The target is a bacterial SAM-dependent methyltransferase.

Target sequence: MPTSPKVKRQLLHILSHNEIQGTIYELGSGWGTLAFALAQRFPKCRIIAYENSLVPYIYSQIYKLVIKTENLHIKQENFFNAPLSKADVIVCYLSPNIMACLQPKLESELRQGTLVLTNTFALPSWIPQQTVEVEDLYGTKIYIYLNQNKI

Starting nanobody, numbered sequentially rather than by an antibody scheme: EVQLVESGGGLVQPGGSLRLSCAASGVTFSPNIMGWFRQAPGKGREFVATHQIKGGSTRTNYADSVKGRFTISRDNAGNSVYLQMNSLRAEDTAVYYCLFFAIYSSEGPVVYRYWGQGTQVTVSS

This is the structural model for those sequences.
Amino acid sequence: MPTSPKVKRQLLHILSHNEIQGTIYELGSGWGTLAFALAQRFPKCRIIAYENSLVPYIYSQIYKLVIKTENLHIKQENFFNAPLSKADVIVCYLSPNIMACLQPKLESELRQGTLVLTNTFALPSWIPQQTVEVEDLYGTKIYIYLNQNKI
Amino acid sequence: EVQLVESGGGLVQPGGSLRLSCAASGVTFSPNIMGWFRQAPGKGREFVATHQIKGGSTRTNYADSVKGRFTISRDNAGNSVYLQMNSLRAEDTAVYYCLFFAIYSSEGPVVYRYWGQGTQVTVSS
């Protein structure tokens, strides 16, 4: 499901004063709505977006040619098979079952100090630094995590 | 704009001690987390220690490799963090980076995450 406009604005606001000098990963980018917004808002960052579904992937690649976002890289790949160790920020909107499977991968692969923002669904056993409620009809929650796992 | 000023690095013999300092300026609020991470040549950045303030409580966390040897502390204002490093070993040689992390804003939460420029710690005979 694509990121709603209100949730998108909130995610961009949460990151608005973050001096990101590296790479933002979006896991499950769908049609690219958030990925393109991230690339435009943070032109000095590399945005890497993973989308396994063919039709959304093709649409987003065509749209990338129109918008000319040189810092955005959209990859047709299952992100469970992709290395996450270079991420400075992770953003995702994934179902509870997928979030449960993602958590061990983040624990084993994320660089220490990586920021993780999740839309709607939490990592099951991670404690967020803060939970943000979006002013929409559903009271959508965004969970903010800082990866501090020991090696 | 947040600025982090790190100090206290240097060359020391094995078994020696150093005290790292990091002062944050350019903000009017205290960070939730301040801490230290390090990066040895050819390796990724690794966690050393964090000092977290949440709901009036404090929590410190240490990497297993430094427990019992390193002590993190923060000043009363919360904008400076210190790392006392005792019983230093050659494997502690790295660039040590200060982390500043906060979620603050009067008009909805904004993440502030900043890294210092780093201070070199070299443990060699």

No binding was measured; all structures and outcomes described here are computed predictions.

The first round tests F101L+R113L in the binder's CDR3. Phe101 packs against target Leu115, Gln129 and Leu146, and Arg113 hydrogen bonds to the backbone of target Asp88 and Gly113. The predicted interface is far worse than that of the starting design, which remains the best design so far. Of the target residues, Leu101 reaches only Leu146, and Leu113 rests on Leu115 without hydrogen bonding. Lost packing and lost polar contacts may both contribute.

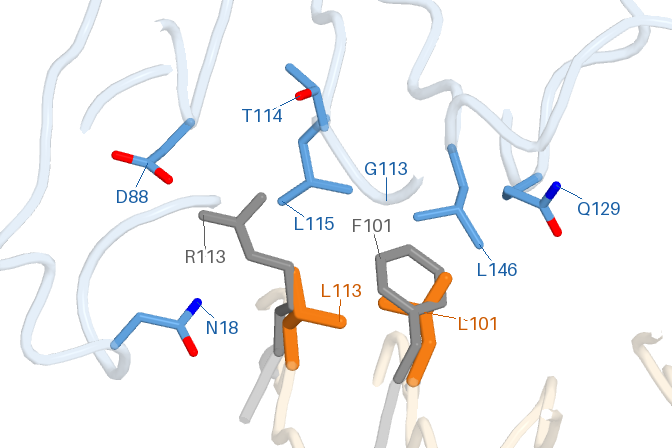
F101L+R113L, with old side chains in gray, new ones in orange and target residues, including Asp88, Leu115 and Leu146, in blue. Dashes in these pictures mark polar contacts in a single prediction; a bond that most other predictions lack is treated as absent in the text.

The I103R edit replaces a CDR3 isoleucine that lies against Gln129, Gln130 and Ile144 on the target's strands. The change is predicted to hurt binding severely and is dropped. The variant cannot be placed reliably on the target. A long, charged side chain probably suits the surface around target Ile144 less well than a compact hydrophobic one.

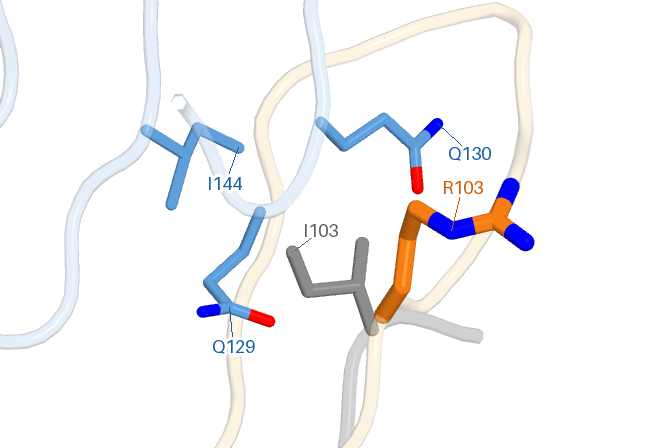
I103R overlaid on the earlier pose, with target Gln129, Gln130 and Ile144.

Next, V111I adds a carbon to a CDR3 valine that forms a backbone-to-backbone hydrogen bond with target Ile14 and packs against target Ile14, Leu115 and Ile144. The variant is expected to bind about as tightly as the best design so far and is not kept. Ile111 makes the same contacts, suggesting that this hydrophobic patch accepts either branched side chain.

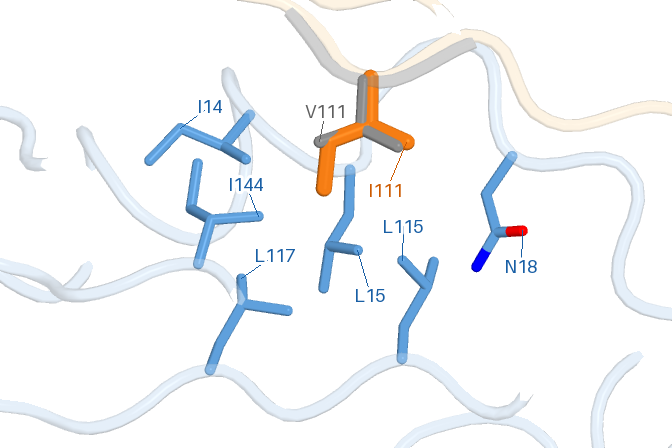
V111I among target residues including Ile14, Leu115 and Ile144.

In CDR1, I33V shortens a residue that only grazes target Gln129, Leu146 and Gln148. The edit is predicted to leave binding essentially unchanged, and Ile33 stays. Val33 packs against target Leu146, but so conservative a swap at the margin of the interface appears to matter little.

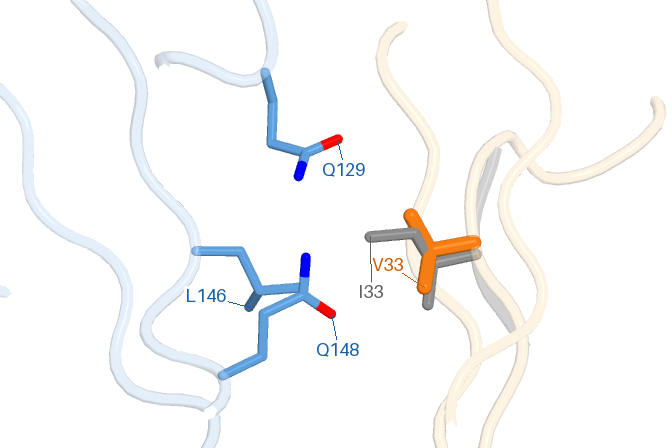
I33V beside target Gln129, Leu146 and Gln148.

R113S removes the CDR3 side chain that hydrogen bonds to the backbone of target Asp88 and Gly113. Were the binder to take on this edit, the predicted result would be weaker binding, so it is set aside. Ser113 makes only a hydrogen bond from its own backbone to target Asn18. Serine is presumably too short to reach the groups that arginine engages.

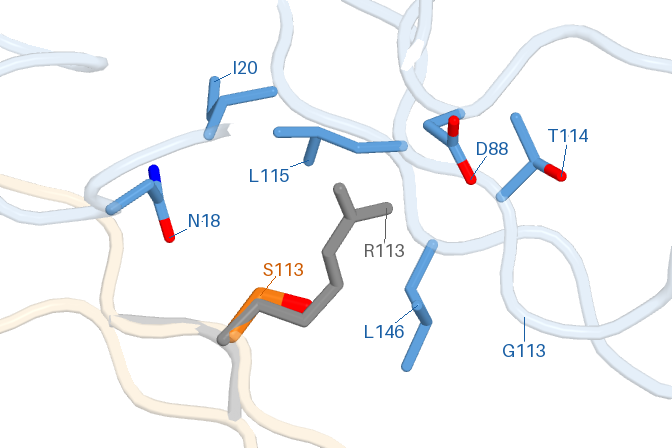
R113S with target Asn18, Asp88 and Gly113.

The following round makes T50S in CDR2, where Thr50 has only marginal contact with target Gln148. The predicted interface is better than that of the best design so far, and the edit is carried forward. Ser50 lacks threonine's methyl group but touches the same glutamine just as lightly, so the contacts do not explain the gain.

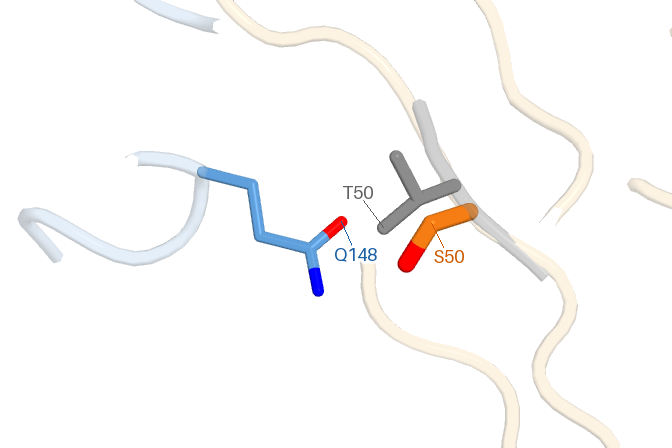
T50S near target Gln148.

I33R+R113S places arginine at the CDR1 position that skirts target Gln129, Leu146 and Gln148, and again removes the Arg113 bonds to the target backbone. The pair is predicted to hurt binding greatly and is discarded. No dependable pose emerges. R113S alone was less damaging, before Ser50 was adopted, so a bulky charge near target Leu146 may add to the penalty.

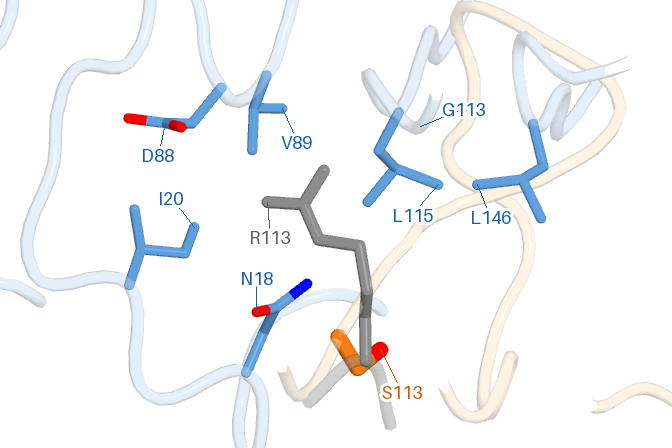
The R113S edit overlaid on the earlier pose, with target Asn18, Asp88 and Gly113.

P109F+Y112E alters two CDR3 residues: Pro109, which packs against target Val132, and Tyr112, which packs against target His17. This variant is expected to bind far less tightly than the best design so far and is not retained. Its position on the target is uncertain. Phenylalanine may be too bulky, or glutamate a poor substitute for an aromatic ring, but the round cannot separate these effects.

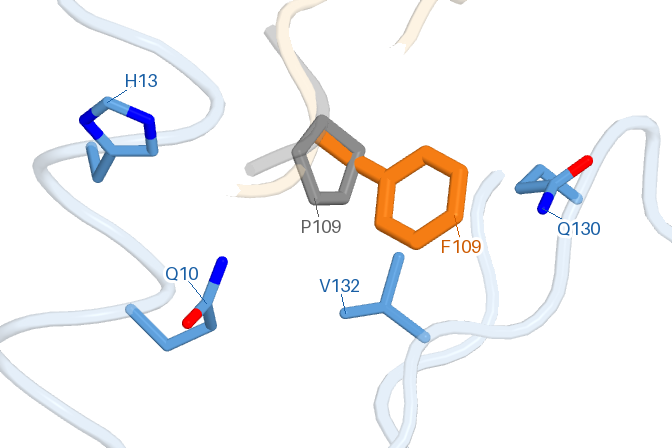
The P109F edit with target Gln10, His13, Gln130 and Val132.

R113W puts a large aromatic residue in place of the arginine that bonds to the backbone of target Asp88 and Gly113. The edit is predicted to strengthen binding and joins T50S in the best design so far. Trp113 keeps a hydrogen bond to the backbone of target Gly113, packs against target Asp88, Val89 and Leu115, and bonds through its own backbone to target Asn18. Elsewhere, binder Leu99 gains packing on target Leu146, and the backbone of framework Phe47 bonds to target Gln112. The indole probably succeeds by combining a broad nonpolar face with a hydrogen bond donor.

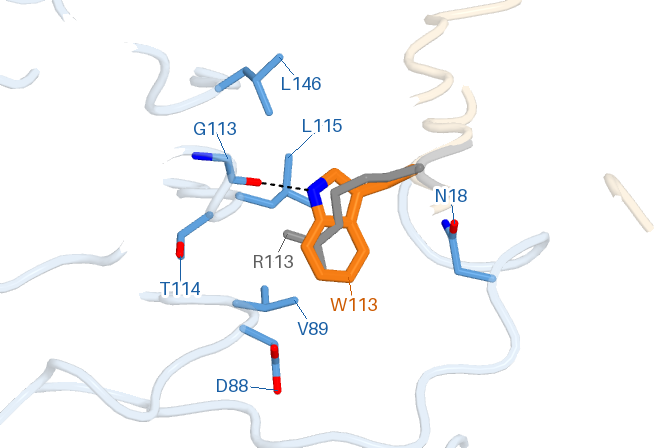
R113W among target Asn18, Asp88, Val89, Gly113 and Leu115.

Y112S removes the ring of CDR3 Tyr112, which in the current design both packs against and hydrogen bonds to target His17. Adopting it would bring a large predicted loss of binding, so tyrosine stays. The model finds no convincing arrangement for the complex. Serine retains a hydroxyl but has neither the reach nor the flat surface of tyrosine, which the histidine contact seems to require.

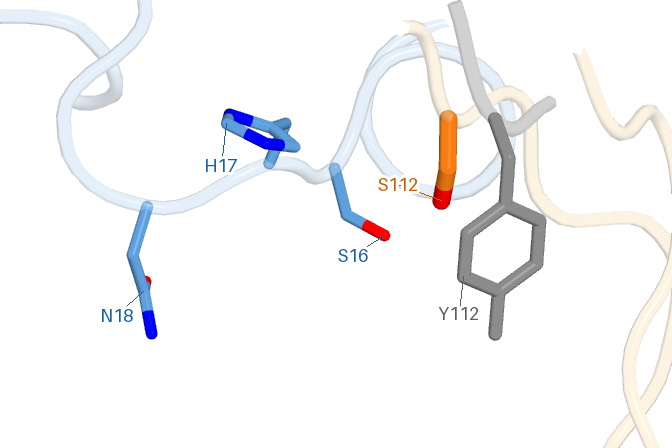
Y112S beside target Ser16, His17 and Asn18.

P109V+W113R changes the binder proline resting on target Val132 and restores arginine where Trp113 covers target Asp88, Val89 and Leu115. The predicted interface is worse than that of the best design so far, and the pair is not kept. Val109 still packs against target Val132. Arg113 recovers its original hydrogen bonds but lacks the tryptophan's packing, and binder Leu99 loses contact with target Leu146. Since R113W helped on its own, its reversal is the likelier cause.

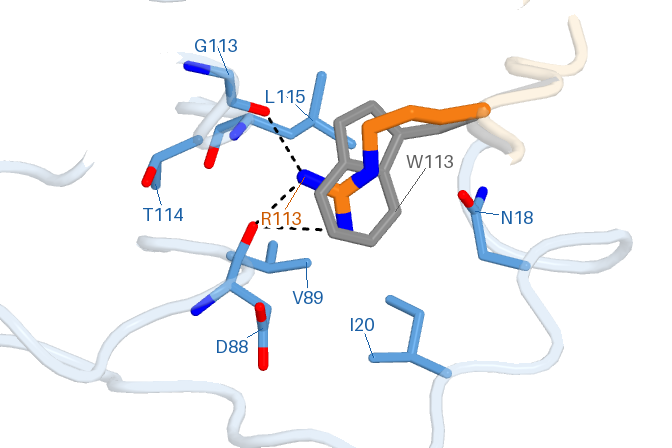
The W113R edit with target Asp88, Val89, Gly113 and Leu115.

W113K substitutes a flexible, positively charged chain for the indole that packs on the target and bonds to its Gly113 backbone. The change is predicted to hurt binding and is dropped. Lys113 keeps that bond but loses the packing on target Asp88, Val89 and Leu115. The contacts that binder Phe47 and Leu99 gained with tryptophan also disappear, although binder Tyr114 now engages target His17. A hydrogen bond donor alone apparently cannot match the ring.

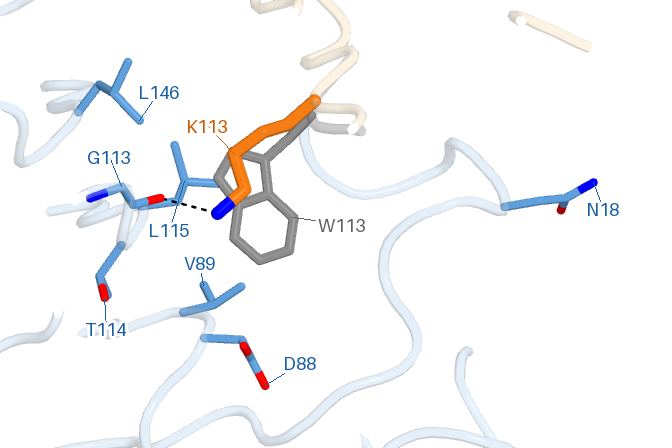
W113K with target Asp88, Val89, Gly113 and Leu115.

F101E introduces an acid in CDR3 where phenylalanine lies against target Leu115, Gln129 and Leu146. The variant is expected to bind much less tightly than the best design so far and goes no further. It yields no trustworthy pose. Burying a carboxylate against two leucines is probably costly, as is giving up the aromatic surface.

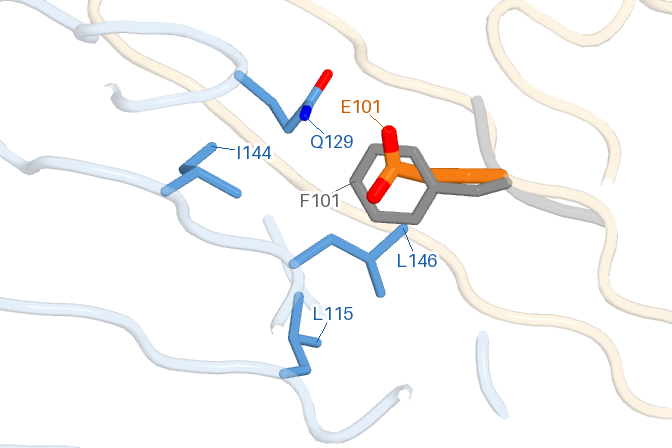
F101E overlaid on the earlier pose, with target Leu115, Gln129 and Leu146.

Y112W+W113V enlarges the binder residue paired with target His17 and shrinks its neighbor, which spans target Asp88, Val89 and Leu115. In the modelling, the pair weakens binding sharply, and neither edit is kept. Trp112 still packs against the histidine but makes no hydrogen bond to it, while Val113 has no consistent contact with the target. Both losses plausibly count, in unknown proportions.

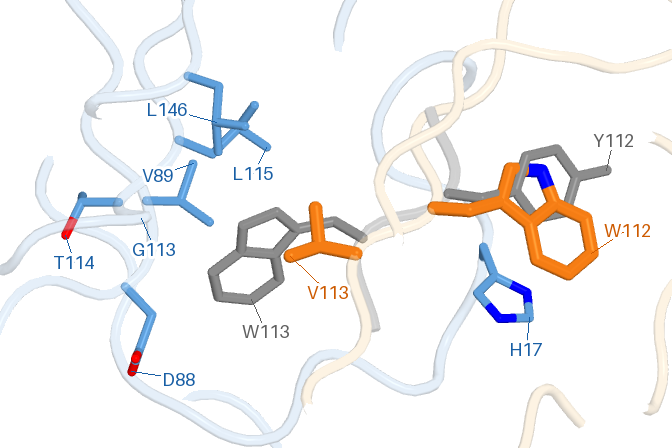
Y112W+W113V with target His17, Asp88, Val89 and Leu115.

E107K+W113K reverses the charge of CDR3 Glu107, whose backbone hydrogen bonds to target His13, and again replaces the tryptophan that packs on target Val89 and Leu115. Were the binder to take on both edits, the model predicts weaker binding, so they are set aside. Lys107 preserves the backbone bond, and Lys113 retains only its bond to target Gly113. W113K alone was also unfavorable and could account for the result.

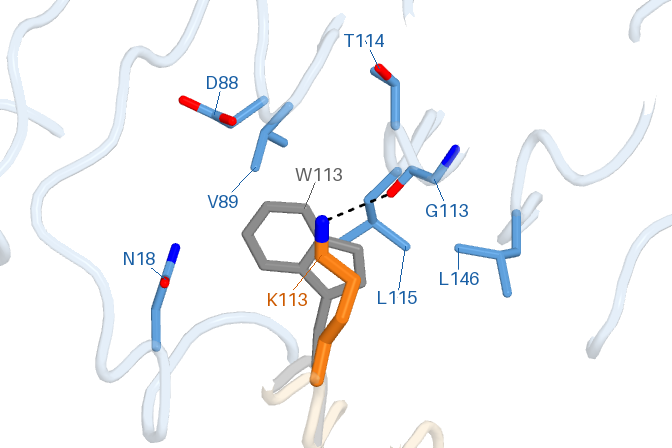
The W113K edit near target Asn18, Asp88, Gly113 and Leu115.

L99I+W113F makes two conservative CDR3 changes, at the leucine touching target Leu146 and at the tryptophan that both packs and bonds to target Gly113. The predicted interface is far worse than that of the best design so far, which is unchanged. The variant has no well-defined pose. Phenylalanine lacks the indole's donor, and isoleucine branches closer to the backbone than leucine; either difference could be responsible.

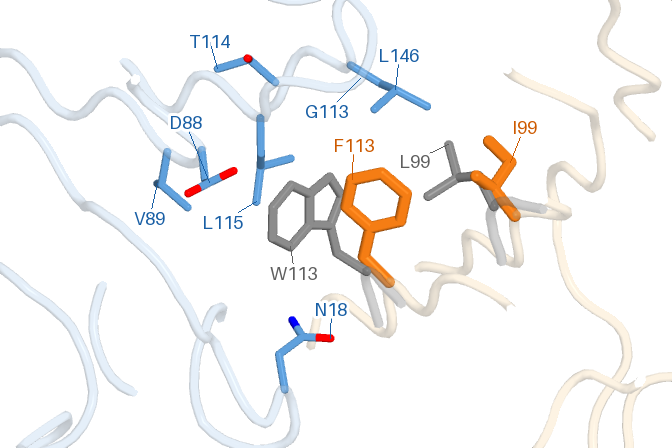
L99I+W113F with target Val89, Gly113, Leu115 and Leu146.

V110P replaces the CDR3 valine that packs against target His13 and His17. The change is predicted to hurt binding badly and is discarded. The complex can no longer be modelled with confidence. Proline restricts the backbone and removes an amide hydrogen, which may distort the loop just where neighboring Val111 pairs with the backbone of target Ile14.

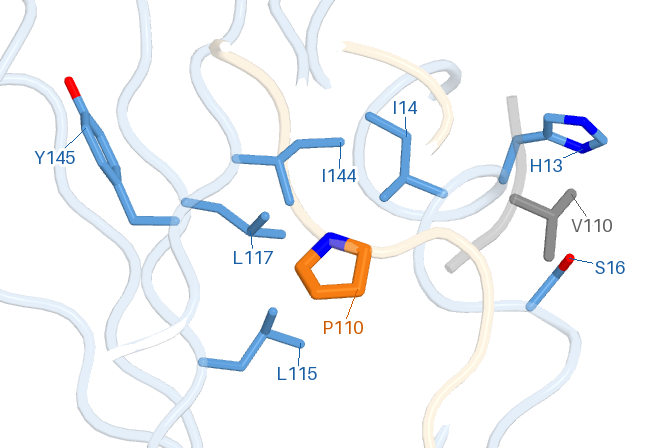
V110P overlaid on the earlier pose, with target His13, Ile14 and Ser16.

Q52R+P109V changes CDR2 Gln52, which hydrogen bonds to target Gln129, and CDR3 Pro109, which packs against target Val132. The variant is expected to bind more tightly than the best design so far, and both edits are carried forward. Arg52 and Val109 keep the same partners. Binder Phe47 trades packing on target Asn149 for Ile151, and binder Ile103 loses contact with target Gln129. These small shifts do not clearly explain the gain, and neither edit was tested alone.

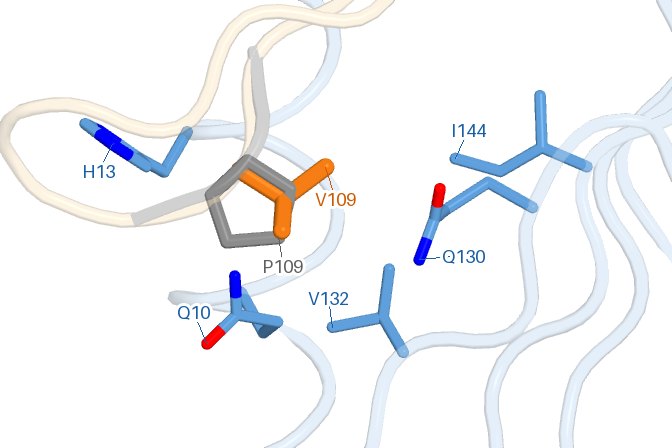
The P109V edit with target His13, Gln130, Val132 and Ile144.

The best design overall carries T50S+Q52R+P109V+R113W. Its interface is modelled with confidence and is predicted to be far better than that of the starting design.

Final sequence: EVQLVESGGGLVQPGGSLRLSCAASGVTFSPNIMGWFRQAPGKGREFVASHRIKGGSTRTNYADSVKGRFTISRDNAGNSVYLQMNSLRAEDTAVYYCLFFAIYSSEGVVVYWYWGQGTQVTVSS

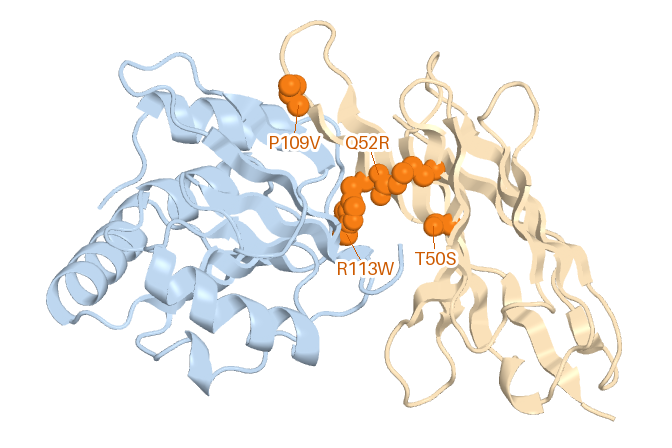
The final complex, with the target in pale blue, the binder in pale orange and the side chains that differ from the start as orange spheres.

Against this target, the predictions favor a largely hydrophobic CDR3 supported by backbone hydrogen bonds. Binder position 113 does best with tryptophan, which packs on target Asp88, Val89 and Leu115 while bonding to Gly113; arginine, lysine and serine are less favorable. Position 112 favors tyrosine against target His17. Phe101 and Ile103 supply nonpolar surface against the target strands carrying Leu146 and Ile144, and position 111 accepts valine or isoleucine beside target Ile14. Outside CDR3, serine is preferred to threonine at binder position 50, and Arg52 is favorable at least in combination with Val109. Framework Phe37, Phe47 and Trp115 pack around target Gln112 and Gly113, but were never varied. The predictions argue against placing a charge at binder position 101 or 103, introducing proline at 110, or giving up the aromatic ring at 112 or the indole at 113.